# Mutating an antibody Fv against an elongation factor-like protein

The binder covers a patch of strands and adjoining loops where hydrophobic side chains lie among charged and polar ones. This surface belongs to a translation elongation factor-like protein from a Candidatus Woesearchaeota archaeon, and the sequence shown may be just one domain. All structures and binding effects here are computed, not measured.

Target: MDEKELIGVVTHYFDKLGVCIIKLEKDIKIGDKIEFAVQEPFIQEVTSMQVEHKNVNEAKAGQEIGLKSDKQVHENNKVYRA

Starting Fv: VH: QVQLVQSGAEVKKPGASVKVSCKASGYNFKKYEISWVRQAPGQGLEWMGVILYFYSPEYAQKLQGRVTMTTDTSTSTAYMELRSLRSDDTAVYYCARLDGRTMAVWGQGTTVTVSS VL: DIQMTQSPSSLSASVGDRVTITCRASEDVGKYLSWYQQKPGKAPKLLIYAADKLHTGVPSRFSGSGSGTDFTLTISSLQPEDFATYYCQQSDTADTFGQGTKLEIK

Numbering runs sequentially along each chain. Binder residues carry the label VH or VL, and unlabelled residues are the target's.

In the starting model, CDR-H2 lies across the strands around V19, I21 and G66 and reaches H53. CDR-H1, CDR-H3 and CDR-L3 gather around the loop carrying D15, K16 and L17. Each trial is compared with the current lead, initially the starting Fv.

## Trial 1: VH E33R, VH R101E, VL D92Y

Q: How does predicted binding respond to VH E33R, VH R101E and VL D92Y?

A: It is greatly impaired, and the lead stays. In the lead, VH E33 touches F14, K16 and L17, VH R101 forms a salt bridge with D15, and VL D92 grazes K16. The variant cannot be placed reliably, so its contacts are unknown. The charge reversals may set like charges against K16 and D15.

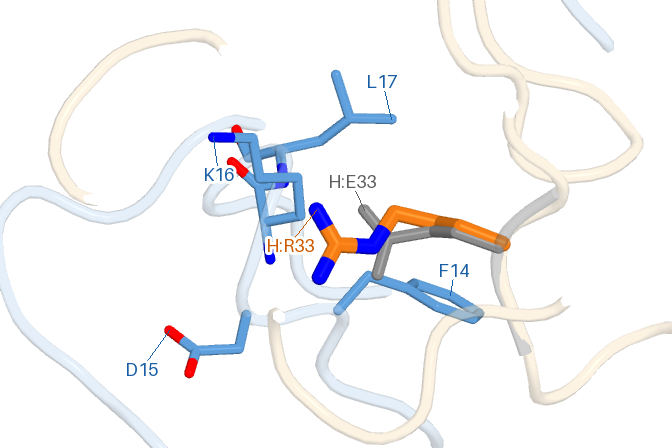
VH E33R near target F14, D15, K16 and L17, with the variant laid onto the earlier pose, the old side chain gray, the new one orange and target residues blue. Dashes in these pictures mark polar contacts in a single prediction; a bond that most other predictions lack is treated as absent in the text.

## Trial 2: VH K31R, F54L, Y55P

Q: If we make VH K31R, F54L and Y55P, do we lose predicted affinity?

A: Yes, it falls steeply, so the lead stands. VH R31 adds hydrogen bonds to H12 and a salt bridge with E75. However, VH L54 rests only on Q50, leaving the phenylalanine's site around I21 and I65. VH P55 gives up the tyrosine's contacts with V19, G66 and K68. The lost packing probably outweighs the polar gains.

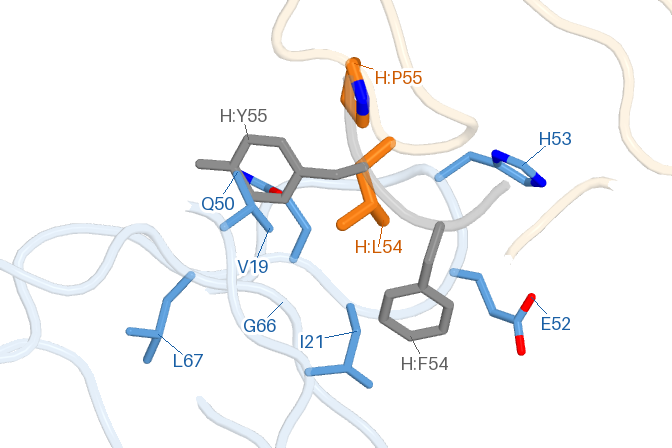
VH F54L and Y55P with target V19, I21, Q50, H53 and G66.

## Trial 3: VH L52D

Q: Does modelled binding drop with VH L52D?

A: No, it climbs, and this variant becomes the lead. Aspartate keeps the leucine's contacts with F14 and L17 but releases V19. VH K31 gains a backbone hydrogen bond to H12, and VH E33 gains bonds to the backbone of D15 and K16. A compact polar residue may let these neighbours settle closer.

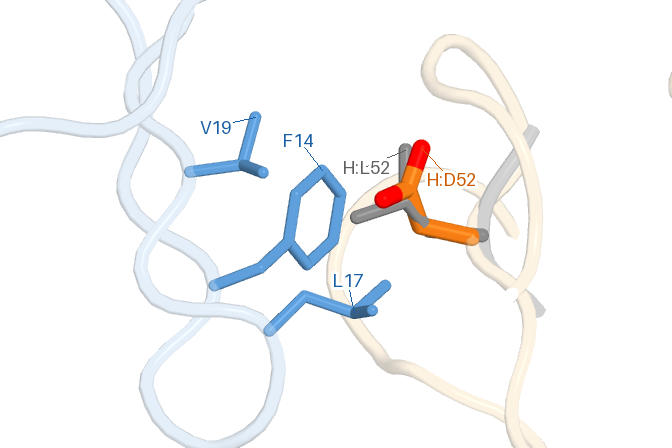
VH L52D with target F14, L17 and V19.

## Trial 4: VH D52G, G100H

Q: With VH D52G and G100H, is the binder expected to hold the target differently?

A: Yes, its modelled hold weakens, and neither mutation is kept. VH H100 meets D15, which glycine only skimmed. VH G52 loses the packing against F14 and L17, and VH F54 drops a backbone hydrogen bond to H53. Removing the side chain may leave CDR-H2 less supported, though either mutation could be responsible.

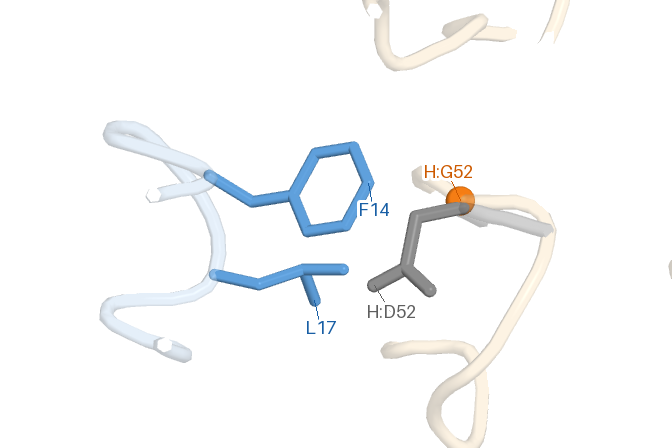
VH D52G with target F14 and L17.

## Trial 5: VH S56F, G100I

Q: What is the net effect of VH S56F and G100I?

A: A large predicted loss in binding, leaving the lead unchanged. VH F56 lies against Q50, H53 and N55 and keeps its backbone bond to Q50, but loses the serine's side-chain bond. VH I100 reaches D15, while VH E33 loses its bond to that residue's backbone. Hydrophobic bulk may suit these polar surroundings poorly.

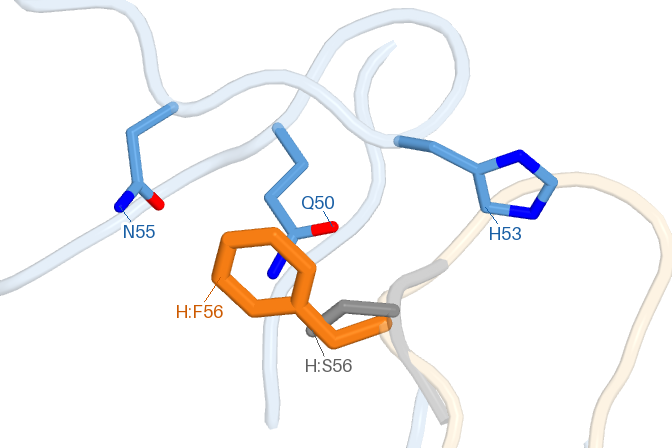
VH S56F with target Q50, H53 and N55.

## Trial 6: VH Y55L

Q: Would VH Y55L tighten or loosen the predicted grip?

A: Loosen it greatly, so tyrosine stays. Its ring spans V19, Q50, G66 and K68, whereas the leucine variant yields no trustworthy model of the complex. This stretch of strands seems to need a broad, flat side chain.

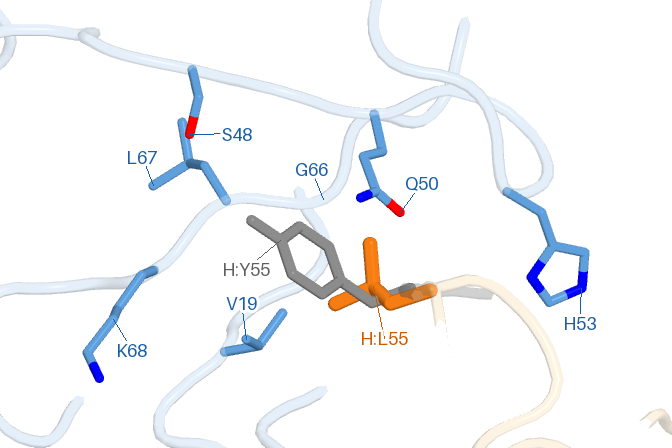
VH Y55L with target V19, Q50, G66 and K68.

## Trial 7: VH Y32P, Y53F

Q: How would you characterise the outcome of VH Y32P and Y53F?

A: Predicted binding is severely impaired, and both are discarded. VH position 32 only brushes F14 with either residue. VH F53 loses the tyrosine's contact with F14 and its backbone bond to H53, and VH E33 slips off L17. Proline may distort CDR-H1, but its effect cannot be separated from the missing hydroxyl.

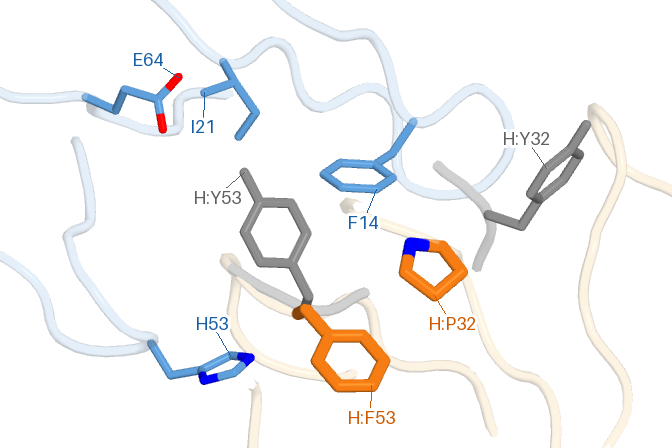
VH Y53F and Y32P with target F14, I21, H53 and E64.

## Trial 8: VH Y32M, F54Y

Q: Do VH Y32M and F54Y cost us affinity?

A: Yes, computed affinity falls sharply, and the lead is retained. VH M32 remains marginal to F14. VH Y54 hydrogen-bonds to E64 but loses packing against V51, E52, I65 and G66. The added hydroxyl may draw the ring out of its largely nonpolar seat.

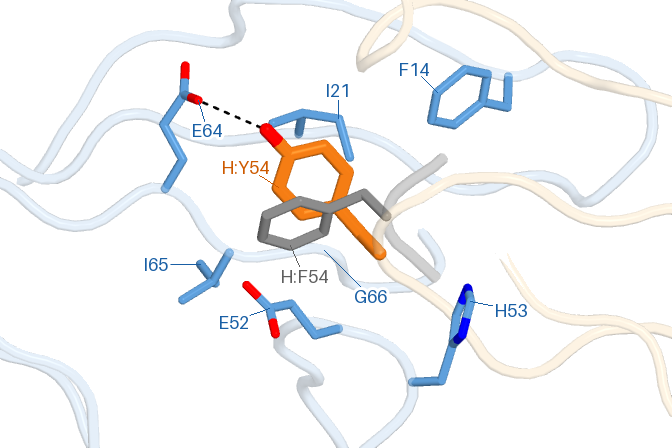
VH F54Y with target I21, E52, E64, I65 and G66.

## Trial 9: VH V50Q, Y55F

Q: Does binding drop in the VH V50Q and Y55F variant?

A: Yes, it is predicted to drop a long way, so neither is adopted. VH Q50 trades valine's packing against K16 and L17 for a hydrogen bond to K16, and VH E33 loses its bonds to the D15 and K16 backbone. VH F55 shifts from target Q50 and K68 toward F14 and I21. Disturbance around K16 is a plausible cause.

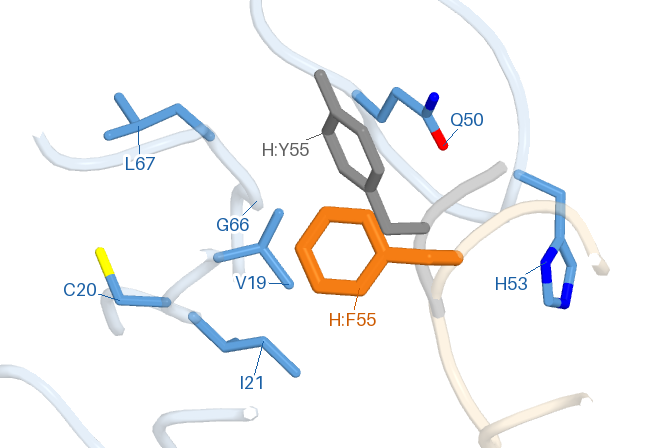
VH Y55F with target V19, I21, Q50 and G66.

## Trial 10: VH Y32H, F54M

Q: If we swap in VH Y32H and F54M, does the hold change?

A: Yes, the binder is predicted to hold on better, and both enter the lead. VH M54 retains contact with I21, V51, E64 and I65, and its backbone now pairs with E52 as well as H53. VH H32 stays peripheral, while VH K31 gains a bond to the T11 backbone. Flexible methionine may fill the site while easing backbone pairing, although the mutations share the credit.

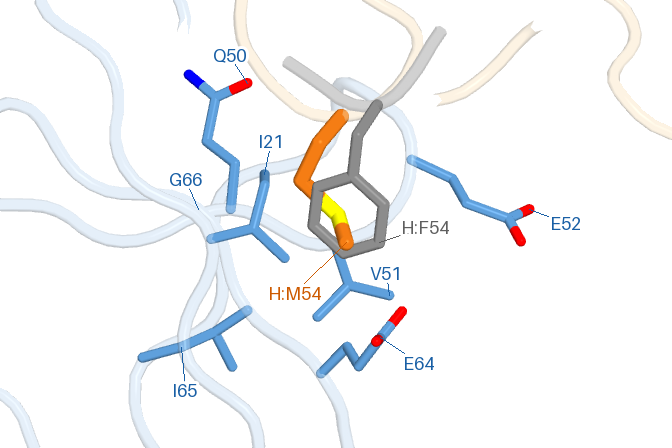
VH F54M with target I21, V51, E52, E64 and I65.

## Trial 11: VH K31N, D52A

Q: What do VH K31N and D52A do to binding overall?

A: They bring a predicted net loss and are not kept. VH N31 stays on H12 but lacks the lysine's links to T11 and E75. VH A52 keeps F14 while losing L17 and a backbone bond to H53. Both side chains may be too short for their roles.

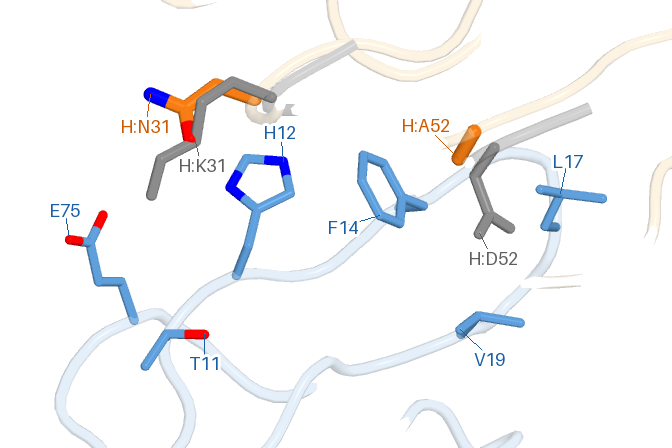
VH K31N and D52A with target T11, H12, F14, L17 and E75.

## Trial 12: VH G100A

Q: Would VH G100A tighten or loosen the grip?

A: Probably neither: predicted binding is about the same, and glycine stays. Both residues only skim D15 and K16, so a methyl group seems to add little. VH E33 loses some packing against K16 at no evident cost.

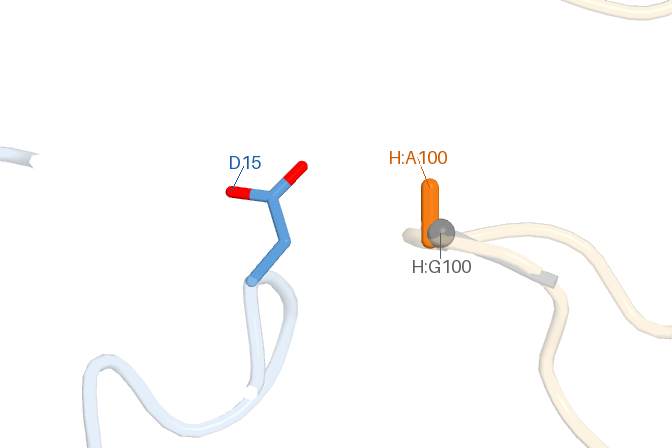
VH G100A with target D15.

## Trial 13: VH D52Y

Q: How does binding fare with VH D52Y?

A: It is heavily impaired in the model, so aspartate remains. Tyrosine keeps F14 and reaches H12 and I21, but abandons L17 and the backbone bond to H53. VH E33 also lets go of K16. The ring probably crowds its neighbours out of position.

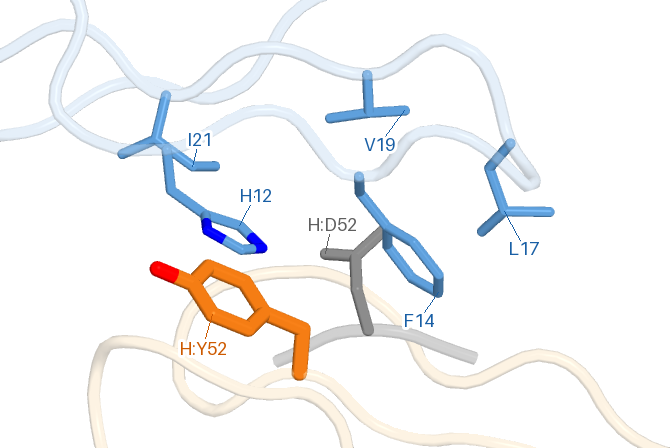
VH D52Y with target H12, F14, L17 and I21.

## Trial 14: VH D52F

Q: If we make VH D52F, do we lose affinity?

A: Yes, predicted affinity plunges, and the lead stands. Phenylalanine keeps the aspartate's contacts and adds V19. Yet VH K31 and VH E33 lose bonds to the T11 and K16 backbone, and VH Y53 leaves F14. With no hydroxyl involved, bulk is the likelier problem.

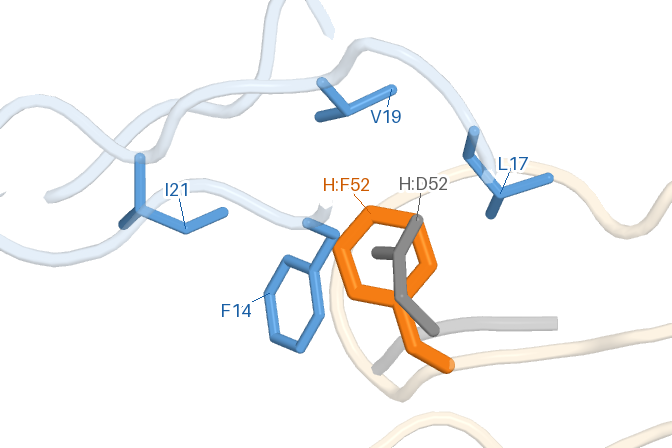
VH D52F with target F14, L17 and V19.

## Trial 15: VH D52N, VH Y55F, VL T93G

Q: Does binding drop with VH D52N, VH Y55F and VL T93G?

A: No, it is predicted to climb, and all three join the lead. VH N52 keeps F14 and the backbone bond to H53 but releases L17. VH F55 preserves the tyrosine's packing without its bonds to S48 and H53. VL G93 makes a backbone bond to K16 as VL A94 loses its own. These exchanges do not clearly explain the gain. Since VH Y55F also appeared in trial 9, its accompanying mutations seem to matter.

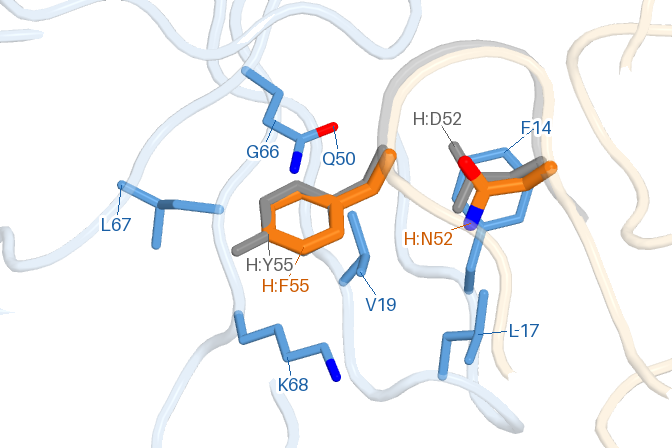
VH Y55F and D52N with target F14, V19, Q50, G66, L67 and K68.

## Trial 16: VH R101Q

Q: Does VH R101Q change how the binder holds on?

A: Not really; modelled binding is much as before, and arginine stays. Glutamine still touches K16 but loses the salt bridge with D15. It also removes a positive charge beside K16, so the two effects may cancel.

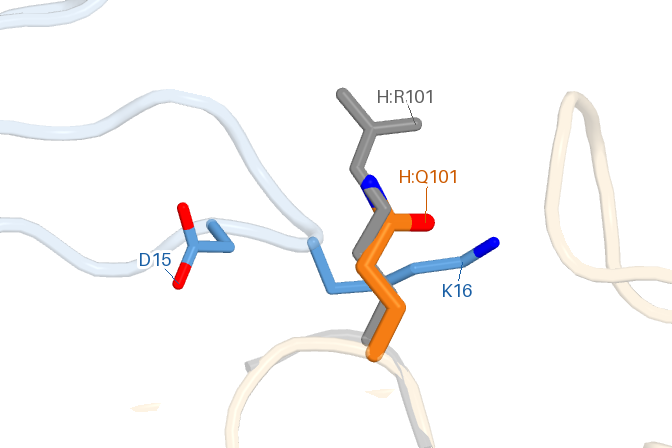
VH R101Q with target D15 and K16.

## Trial 17: VH K31S, M54I, F55Y

Q: What is the net effect of VH K31S, M54I and F55Y?

A: Predicted binding declines, and the lead is unchanged. VH S31 keeps only its backbone bond to H12. VH I54 loses V51, E64 and the backbone pairing with E52, while VH Y55 regains the bond to S48. Shorter reach at VH positions 31 and 54 may outweigh that gain.

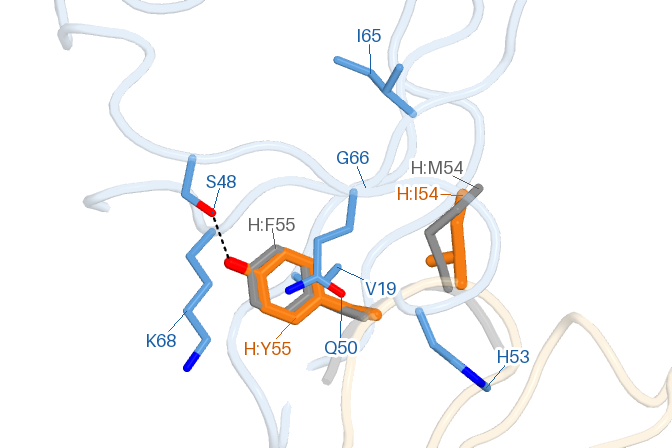
VH M54I and F55Y with target S48, H53, I65, G66 and K68.

## Trial 18: VH N52F, VH F55Y, VL D92Y

Q: Would VH N52F, VH F55Y and VL D92Y tighten or loosen the grip?

A: The prediction is a much looser grip, so none is kept. VH F52 moves from F14 to H12 and I21, VH Y55 loses L67 and K68, and VL Y92 remains marginal to K16. VH E33 loses its bonds to the K16 and L17 backbone, echoing the disruption seen with earlier rings at VH position 52.

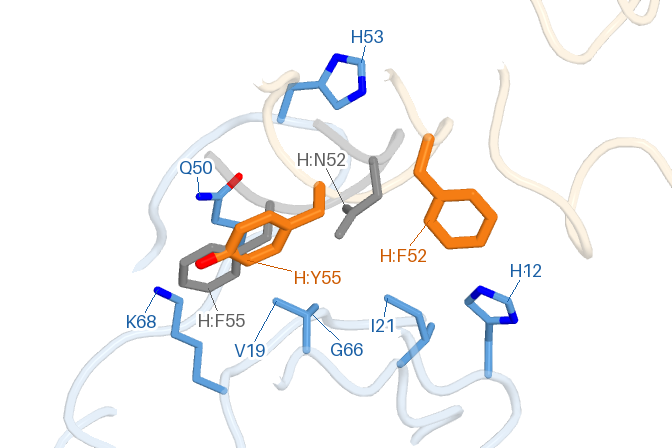
VH F55Y and N52F with target H12, V19, I21, G66 and K68.

## The resulting design

The best design comes from trial 15 and differs from the start by VH Y32H, L52N, F54M and Y55F, plus VL T93G. It is predicted to bind far better than the starting Fv, with a confidently modelled interface.

Final Fv: VH: QVQLVQSGAEVKKPGASVKVSCKASGYNFKKHEISWVRQAPGQGLEWMGVINYMFSPEYAQKLQGRVTMTTDTSTSTAYMELRSLRSDDTAVYYCARLDGRTMAVWGQGTTVTVSS VL: DIQMTQSPSSLSASVGDRVTITCRASEDVGKYLSWYQQKPGKAPKLLIYAADKLHTGVPSRFSGSGSGTDFTLTISSLQPEDFATYYCQQSDGADTFGQGTKLEIK

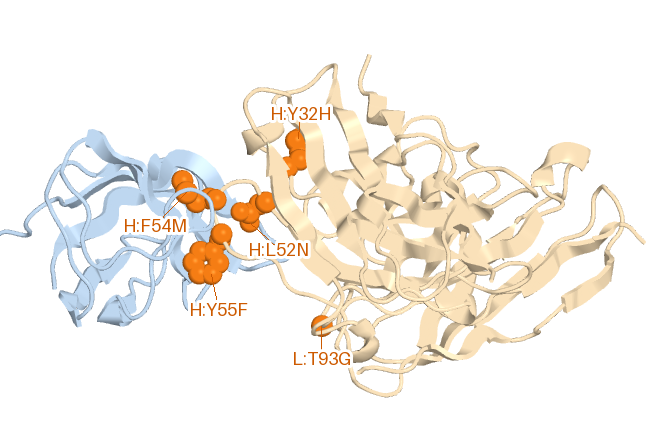
The whole final complex, with the target pale blue, the binder pale orange and side chains that differ from the start as orange spheres.

## What this target wants

On the strands, the predictions favor a flexible hydrophobic residue at VH 54, such as methionine against I21, V51 and I65, and an aromatic ring at VH 55 across V19, G66 and K68. They favor compact, polar aspartate or asparagine at VH 52 beside F14, with the CDR-H2 backbone bonded to E52 and H53.

Around K16, the favored designs keep VH E33, VH V50, VL D95 and backbone bonds from CDR-L3. They also retain VH K31 by T11 and H12, VH Y53 by F14, and VH S56 bonded to target Q50, though none of these is tested alone. VH 100 tolerates alanine, and VH 101 tolerates glutamine.

The predictions most clearly disfavor aromatic bulk at VH 52 and leucine at VH 55. Combined mutations also caution against charge reversals near D15 and K16, prolines in the contacting loops, and shrinking VH 52 to glycine or alanine.